Researcher: Which surface of the target does this minibinder cover?

Modeller: It covers the N-terminal helix of UPF0102 protein BCL67_101168 from Actinomycetes, a charged patch on the neighbouring strands, and a stretch near the C-terminus. The binder's three helices and long loop all take part. All structures and outcomes here are computed predictions, untested by experiment.

Researcher: The target sequence is: MRAKDVTGIVGEEIAAEYLSRQGHQVLERRWRGARGELDLITRDGAQLVAVEVKTRRGTGYGHPFEAITGPKLARLHRLLLEYCAAEHRMHDQRRVDVVAVVLSGSSAAHSAEHLIRGLEHLKDVG

The 65-residue starting binder is: MSPAERLLRLFSGRAMRRLDRVARLYAQVPPPDDDWYSPSDAPEPPDAESRRYIAEVLRIFRSPR

Predicted complex (target, then binder):
């Protein structure tokens, strides 16, 4: 088993729940374009948002997450534009956000309160 | 109140119940390396065992009640 794959889905769904509570409409999960996929696509008012979800499981002594590289950011925008074309949303404003989710490293975390250690939402990262 | 407790107050009672169930399931999953993971960067699809856990997580989050 690759535990990181399960960690990624848990983090992605937590991010989706968080964004819904912030007023986003979640439109797509793991949307596949021609040359990659987007973790989440949401609508926030007039803006269509590609959301990159980063998740880690640990004590908080990890590396801080790094800013999205220029090439990665360009890829996310290209994929979001591809989605807009496929869904006839070319008039929507577009942006890229990051949601970083930190989960407990302990296997004894049996409730939401003990599972989720933190969440950071970086809007419009470029 | 801790930052995590403040965050959790934003979730509905239904979302919190779903998160509680996911936490119990997730406790059975071995912890990965303490590093950041992004699904969009995954080099290969999940293996069969991982897919079973993923399916259960998704069932919990997407259940109508």
């Amino acid at each position: 088993m690759r535990a990181k794959d399960v960690t990624g889905i848990v983090g992605e769904e937590i991010a989706a729940e968080y964004l819904s509570r912030q007023g986003h409409q979640v439109l797509e999960r793991r949307w596949r374009g021609a040359r990659g996929e987007l973790d989440l696509i949401t609508r926030d008012g007039a803006q269509l948002v590609a959301v990159e979800v980063k998740t880690r499981r640990g004590t908080g002594y990890g590396h801080p997450f790094e800013a999205i590289t220029g090439p990665k950011l360009a890829r996310l925008h290209r994929l979001l534009l591809e989605y807009c074309a496929a869904e006839h949303r070319m008039h929507d404003q577009r942006r890229v956000d990051v949601v970083a989710v930190v989960l407990s490293g302990s296997s004894a975390a049996h409730s939401a309160e003990h599972l989720i250690r933190g969440l950071e939402h970086l809007k419009d990262v470029g | 109140m801790s930052p995590a407790e403040r965050l959790l107050r934003l979730f509905s009672g239904r979302a919190m119940r779903r998160l509680d169930r996911v936490a119990r399931l997730y406790a059975q999953v071995p912890p990965p390396d303490d590093d950041w993971y992004s699904p969009s960067d995954a080099p290969e699809p999940p293996d069969a065992e991982s897919r079973r856990y993923i399916a259960e997580v998704l069932r919990i989050f997407r259940s109508p009640r």

Each design makes swaps in the parent, the best binder so far. What does A15K/D35G do?

Modeller: Predicted binding is essentially unchanged, so the parent stays. In helix 2, K15 gains a salt bridge to target E17 but sits near the positive target R21, which may cancel the benefit. Loop position 35 only grazes the target with either residue.

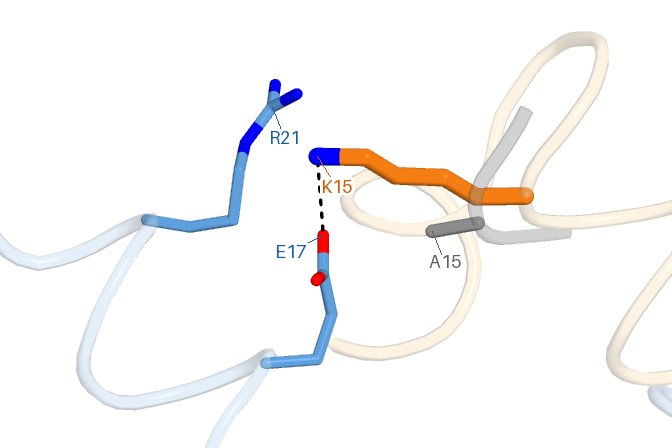
A15K beside target E17 and R21, with the old side chain gray, the new one orange and target residues blue. The close-ups each come from a single predicted structure, whose polar contacts are dashed; the discussion ignores those that don't recur across predictions.

Researcher: What about L10D/I54F?

Modeller: Predicted binding is reduced. In helix 3, I54 rests against target D5, V6 and I9, while the bulkier phenylalanine loses V6. D10 in helix 1 keeps the backbone hydrogen bond to target R21, though aspartate generally suits helices poorly. Either swap could be responsible.

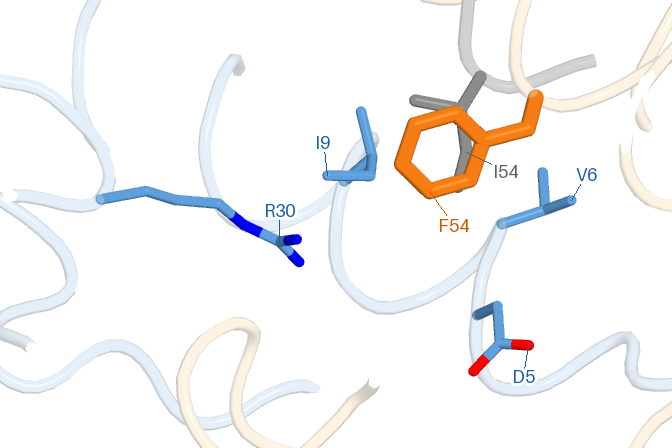
I54F with target D5, V6, I9 and R30.

Researcher: And V29A/E44P, both in the long loop?

Modeller: They reduce predicted binding, and no reliable pose emerges. In the parent, V29 contacts target A3 and V6, and E44 holds target R2 through a salt bridge and a backbone hydrogen bond. Alanine offers less packing surface, and proline has no charge, so both are plausible losses.

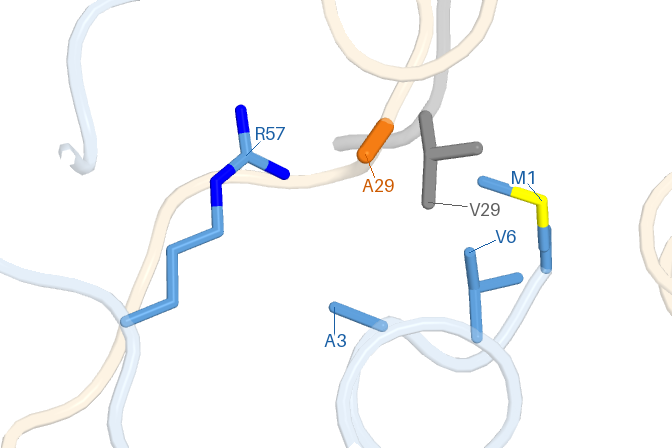
V29A with target M1, A3, V6 and R57.

Researcher: How does S38H/F61K fare?

Modeller: Predicted binding is greatly reduced, with the binder's placement uncertain. The parent's loop residue S38 hydrogen-bonds to target D39, E52 and the V53 backbone, where histidine may not fit. In helix 3, lysine replaces a ring that lies against target E13 and E17.

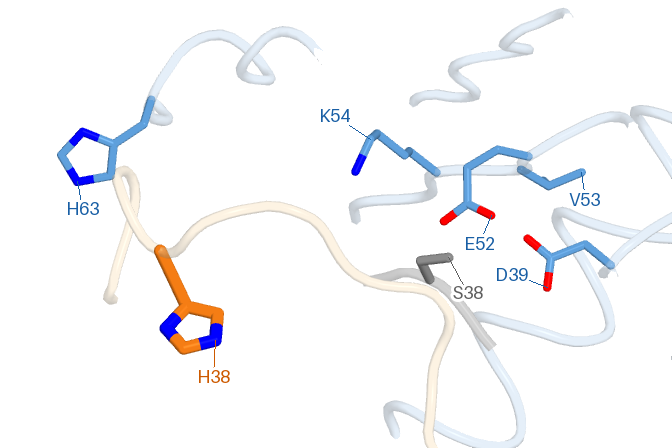
S38H laid onto the parent's pose, with target D39, E52, V53, K54 and H63.

Researcher: What happens with A4T/F11Q/D47E?

Modeller: This design has reduced predicted binding. T4 adds a hydrogen bond to the target L119 backbone, and E47 in the long loop adds a salt bridge to target R2. However, Q11 trades target Y18 for E17, and the binder's L7, L8 and L19 lose contacts. Lost packing around helix 1 may outweigh the polar gains.

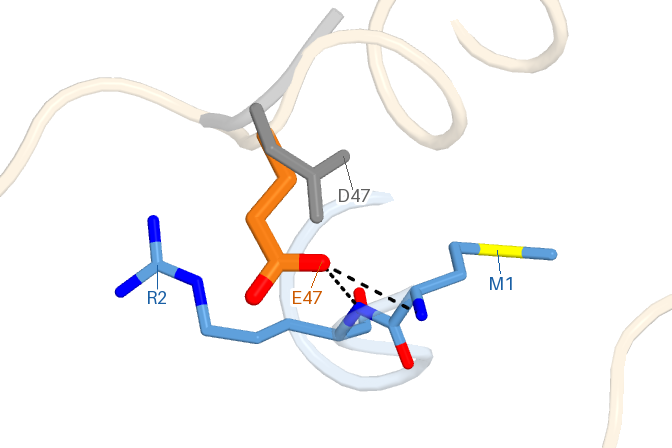
D47E with target M1 and R2.

Researcher: And A4Q/A27H?

Modeller: Predicted binding stays about level, and the parent is retained. In helix 1, position 4 exchanges packing against target R117 for hydrogen bonds to the backbone of target E113 and I116, perhaps an even trade. H27 in helix 2, like the alanine, hardly reaches the target.

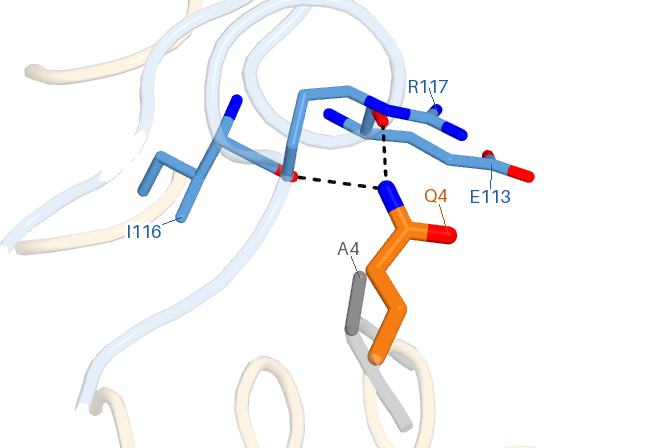
A4Q with target E113, I116 and R117.

Researcher: What comes of P30M/F61Y?

Modeller: A large reduction in predicted binding, without a dependable pose. P30 scarcely meets the target but may stiffen the long loop. Tyrosine adds a hydroxyl to the ring lying against target E13 and E17. The parent's contacts don't explain so large a drop.

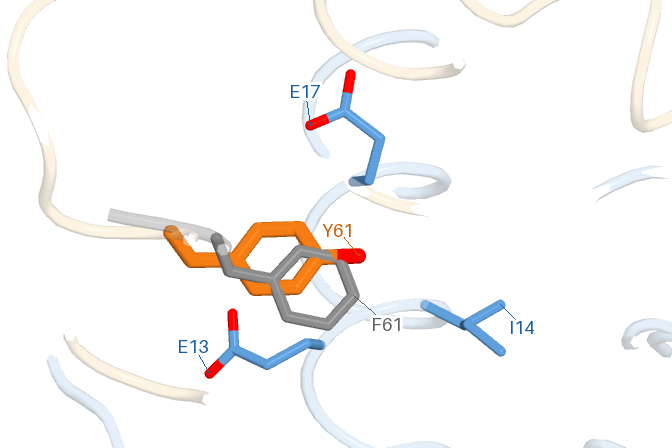
F61Y with target E13, I14 and E17.

Researcher: How about Y26Q/Y37E/S50M?

Modeller: Predicted binding is sharply reduced, and the new contacts are uncertain. The parent's Y26, in helix 2, fills a largely nonpolar site including target V6, V10, L103 and L115, which glutamine may suit poorly. Loop residue Y37 hydrogen-bonds to target D5, which could repel glutamate. In helix 3, methionine lacks the hydroxyl that S50 offers the target R2 backbone.

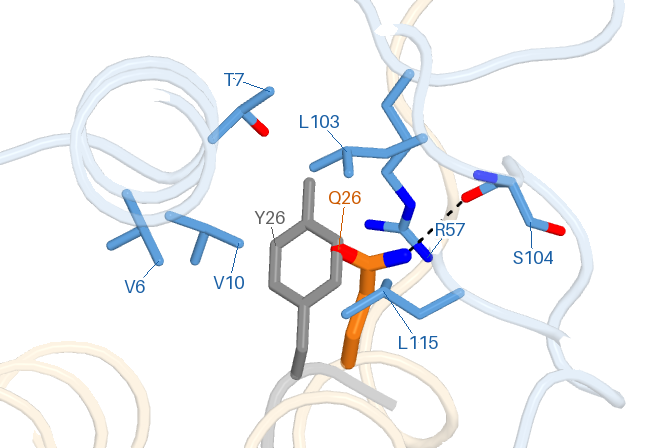
Y26Q with target V6, T7, V10, R57, L103 and L115.

Researcher: What does Y26L/V29I do?

Modeller: It greatly improves predicted binding and becomes the parent. L26 gives up several of tyrosine's contacts, including a hydrogen bond to target T7, but keeps target V10 and L115 and gains a backbone hydrogen bond to target R57. I29 retains valine's contacts and also reaches target M1. Medium-sized aliphatic side chains may fit this surface more comfortably, though neither swap can be credited alone.

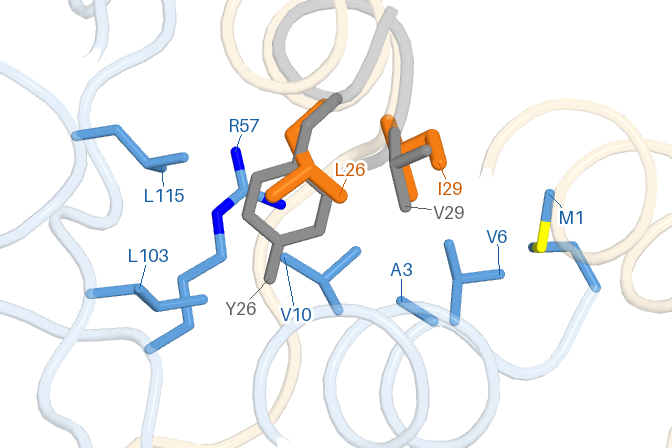
Y26L/V29I with target M1, A3, V6, V10, R57, L103 and L115.

Researcher: And S12A/V57T?

Modeller: Predicted binding is much reduced, with no trustworthy pose. S12, in the short loop, only brushes target R21, whereas V57 in helix 3 sits against target V10. Threonine has valine's shape but would bring a hydroxyl into that nonpolar contact, a possible cause.

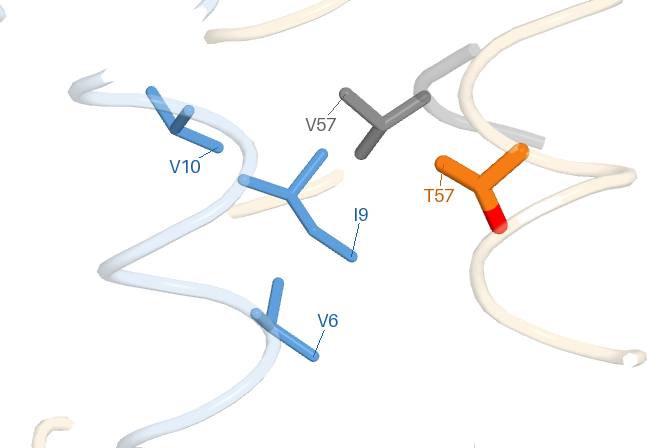
V57T with target V6, I9 and V10.

Researcher: What about A23I/I29Y/D47L?

Modeller: These swaps strongly reduce predicted binding and leave the pose unresolved. A23 in helix 2 tucks against target H110, S111 and L115, and I29 against target M1, A3 and V6, so larger residues may crowd both sites. Leucine also cannot replace the hydrogen bond from D47 to the target M1 backbone.

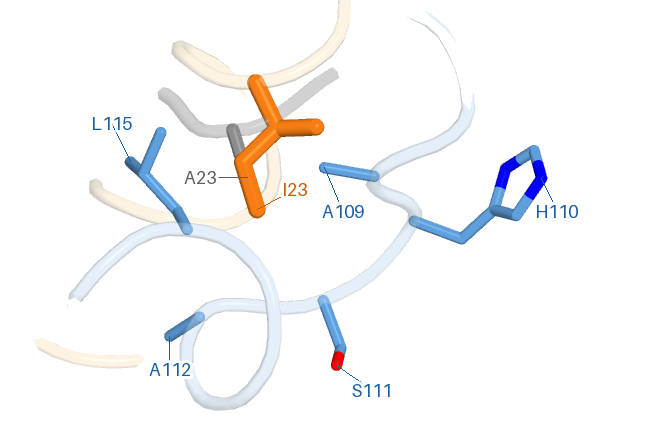
A23I with target A109, H110, S111, A112 and L115.

Researcher: How does P3R/P30E compare?

Modeller: Predicted binding is improved, and both swaps carry forward. P3 in helix 1 has no consistent contact, while the longer arginine lies against target E113 and hydrogen-bonds to its backbone. The binder's L7 also shifts onto target E113 and I116. E30 stays at the margin like the proline, so the contacts point toward helix 1 without isolating its contribution.

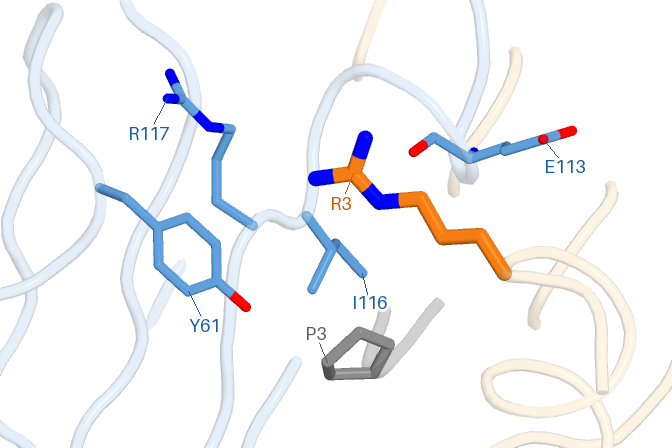
P3R, with the old binder laid onto the new pose, near target Y61, E113, I116 and R117.

Researcher: And S12E/Y37F?

Modeller: The pair reduces predicted binding. F37 keeps the backbone pairing with target T55 but, lacking the hydroxyl, loses the hydrogen bond and packing with target D5. E12 remains peripheral. That bond also disappears in A4Q/A27H with no net cost, so it may not be the whole explanation.

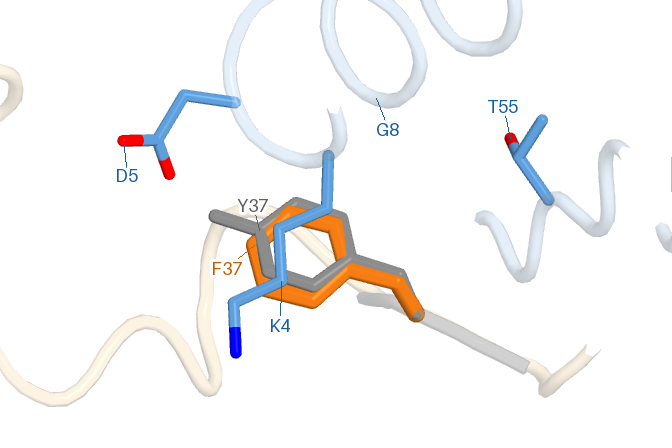
Y37F with target K4, D5, G8 and T55.

Researcher: What happens with L7Y/A23E?

Modeller: Predicted binding is greatly reduced. Y7 moves from target E113 and I116 to Y18 and L119. E23 keeps target L115 but loses H110 and S111, and the binder's F11 loses target I14 and Y18. Together with the A23I design, this suggests little room at position 23, though both designs include other swaps.

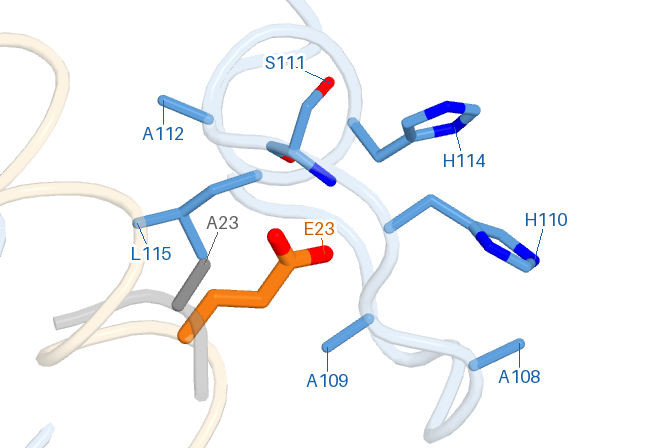
A23E with target H110, S111, A112 and L115 and their neighbours.

Researcher: What about M16V/R18K/P43G?

Modeller: This design improves predicted binding and takes over as parent. In helix 2, V16 largely withdraws from target A112, and K18 loses arginine's salt bridge to target E17. Loop position 43 has no steady contact either way. These local changes don't explain the gain. Helix 1 may settle better, since R3 now hydrogen-bonds to the target R117 backbone and L7 meets target R117 and G118.

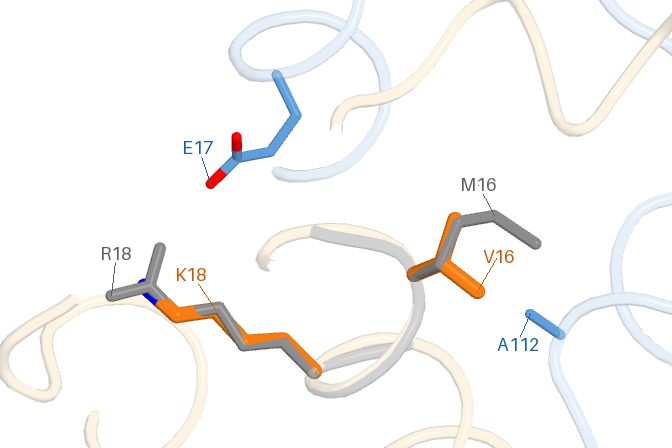
M16V/R18K with target E17 and A112.

Researcher: And A27H/S38D/L58Y?

Modeller: Predicted binding is heavily reduced. D38 forms salt bridges with target K54 and K72, but loses serine's hydrogen bonds and puts a negative charge beside target D39 and E52, so repulsion is plausible. In helix 3, Y58 keeps target I9 but loses E13. H27 gains hydrogen bonds to target S107 and H110, apparently too little to compensate.

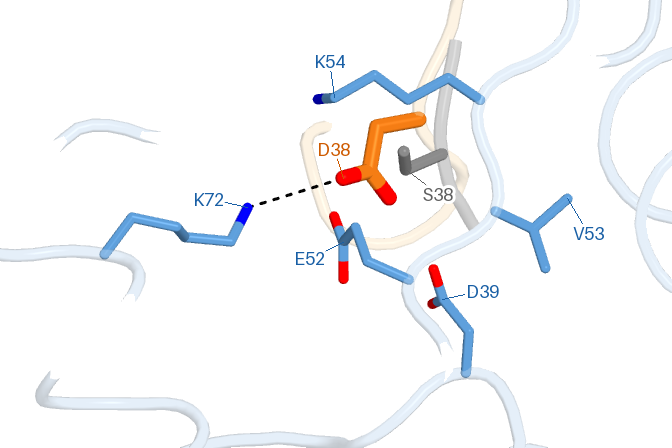
S38D with target D39, E52, V53, K54 and K72.

Researcher: Which design is best overall?

Modeller: The one carrying P3R/M16V/R18K/Y26L/V29I/P30E/P43G, whose predicted binding is greatly improved over the start and whose interface is modelled with confidence.

Its sequence is: MSRAERLLRLFSGRAVRKLDRVARLLAQIEPPDDDWYSPSDAGEPPDAESRRYIAEVLRIFRSPR

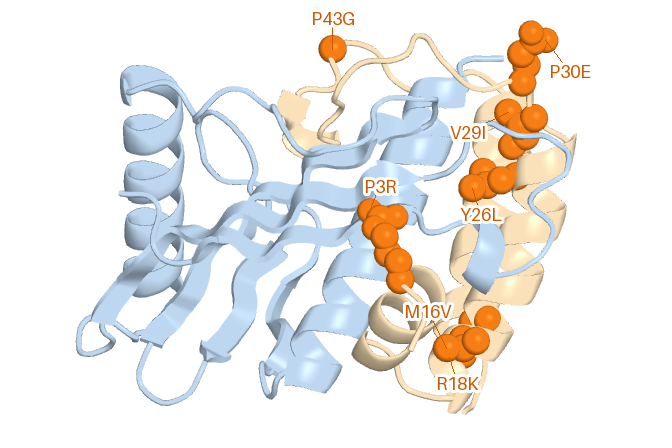
The whole final complex, with the target pale blue, the binder pale orange and side chains that differ from the start as orange spheres.

Researcher: What does this target want from a binder?

Modeller: The predictions favor nonpolar packing along the target's N-terminal helix, supplied by the binder's F11, L19, L26, I29, I54, V57, L58 and F61. The largest gain comes with leucine at 26 and isoleucine at 29 together. Near the target's C-terminus, they favor a small alanine at binder position 23 and possibly an arginine at 3 that can reach the target backbone.

In the binder's long loop, they favor tyrosine at 37, paired with the target T55 backbone, and a small, neutral hydrogen-bonding residue at 38 beside target E52. The binder's W36 lies across the target's strands, though no swap tests it, while its E44 and D47 hold the target's N-terminus.

The predictions argue against bulk or negative charge at binder positions 23 and 38, polar replacements at 11, 26 and 57, alanine or tyrosine at 29, and lysine or tyrosine at 61. Because every design combines swaps, these preferences are inferences. Overall, they favor preserving close packing over adding salt bridges or hydrogen bonds at its expense.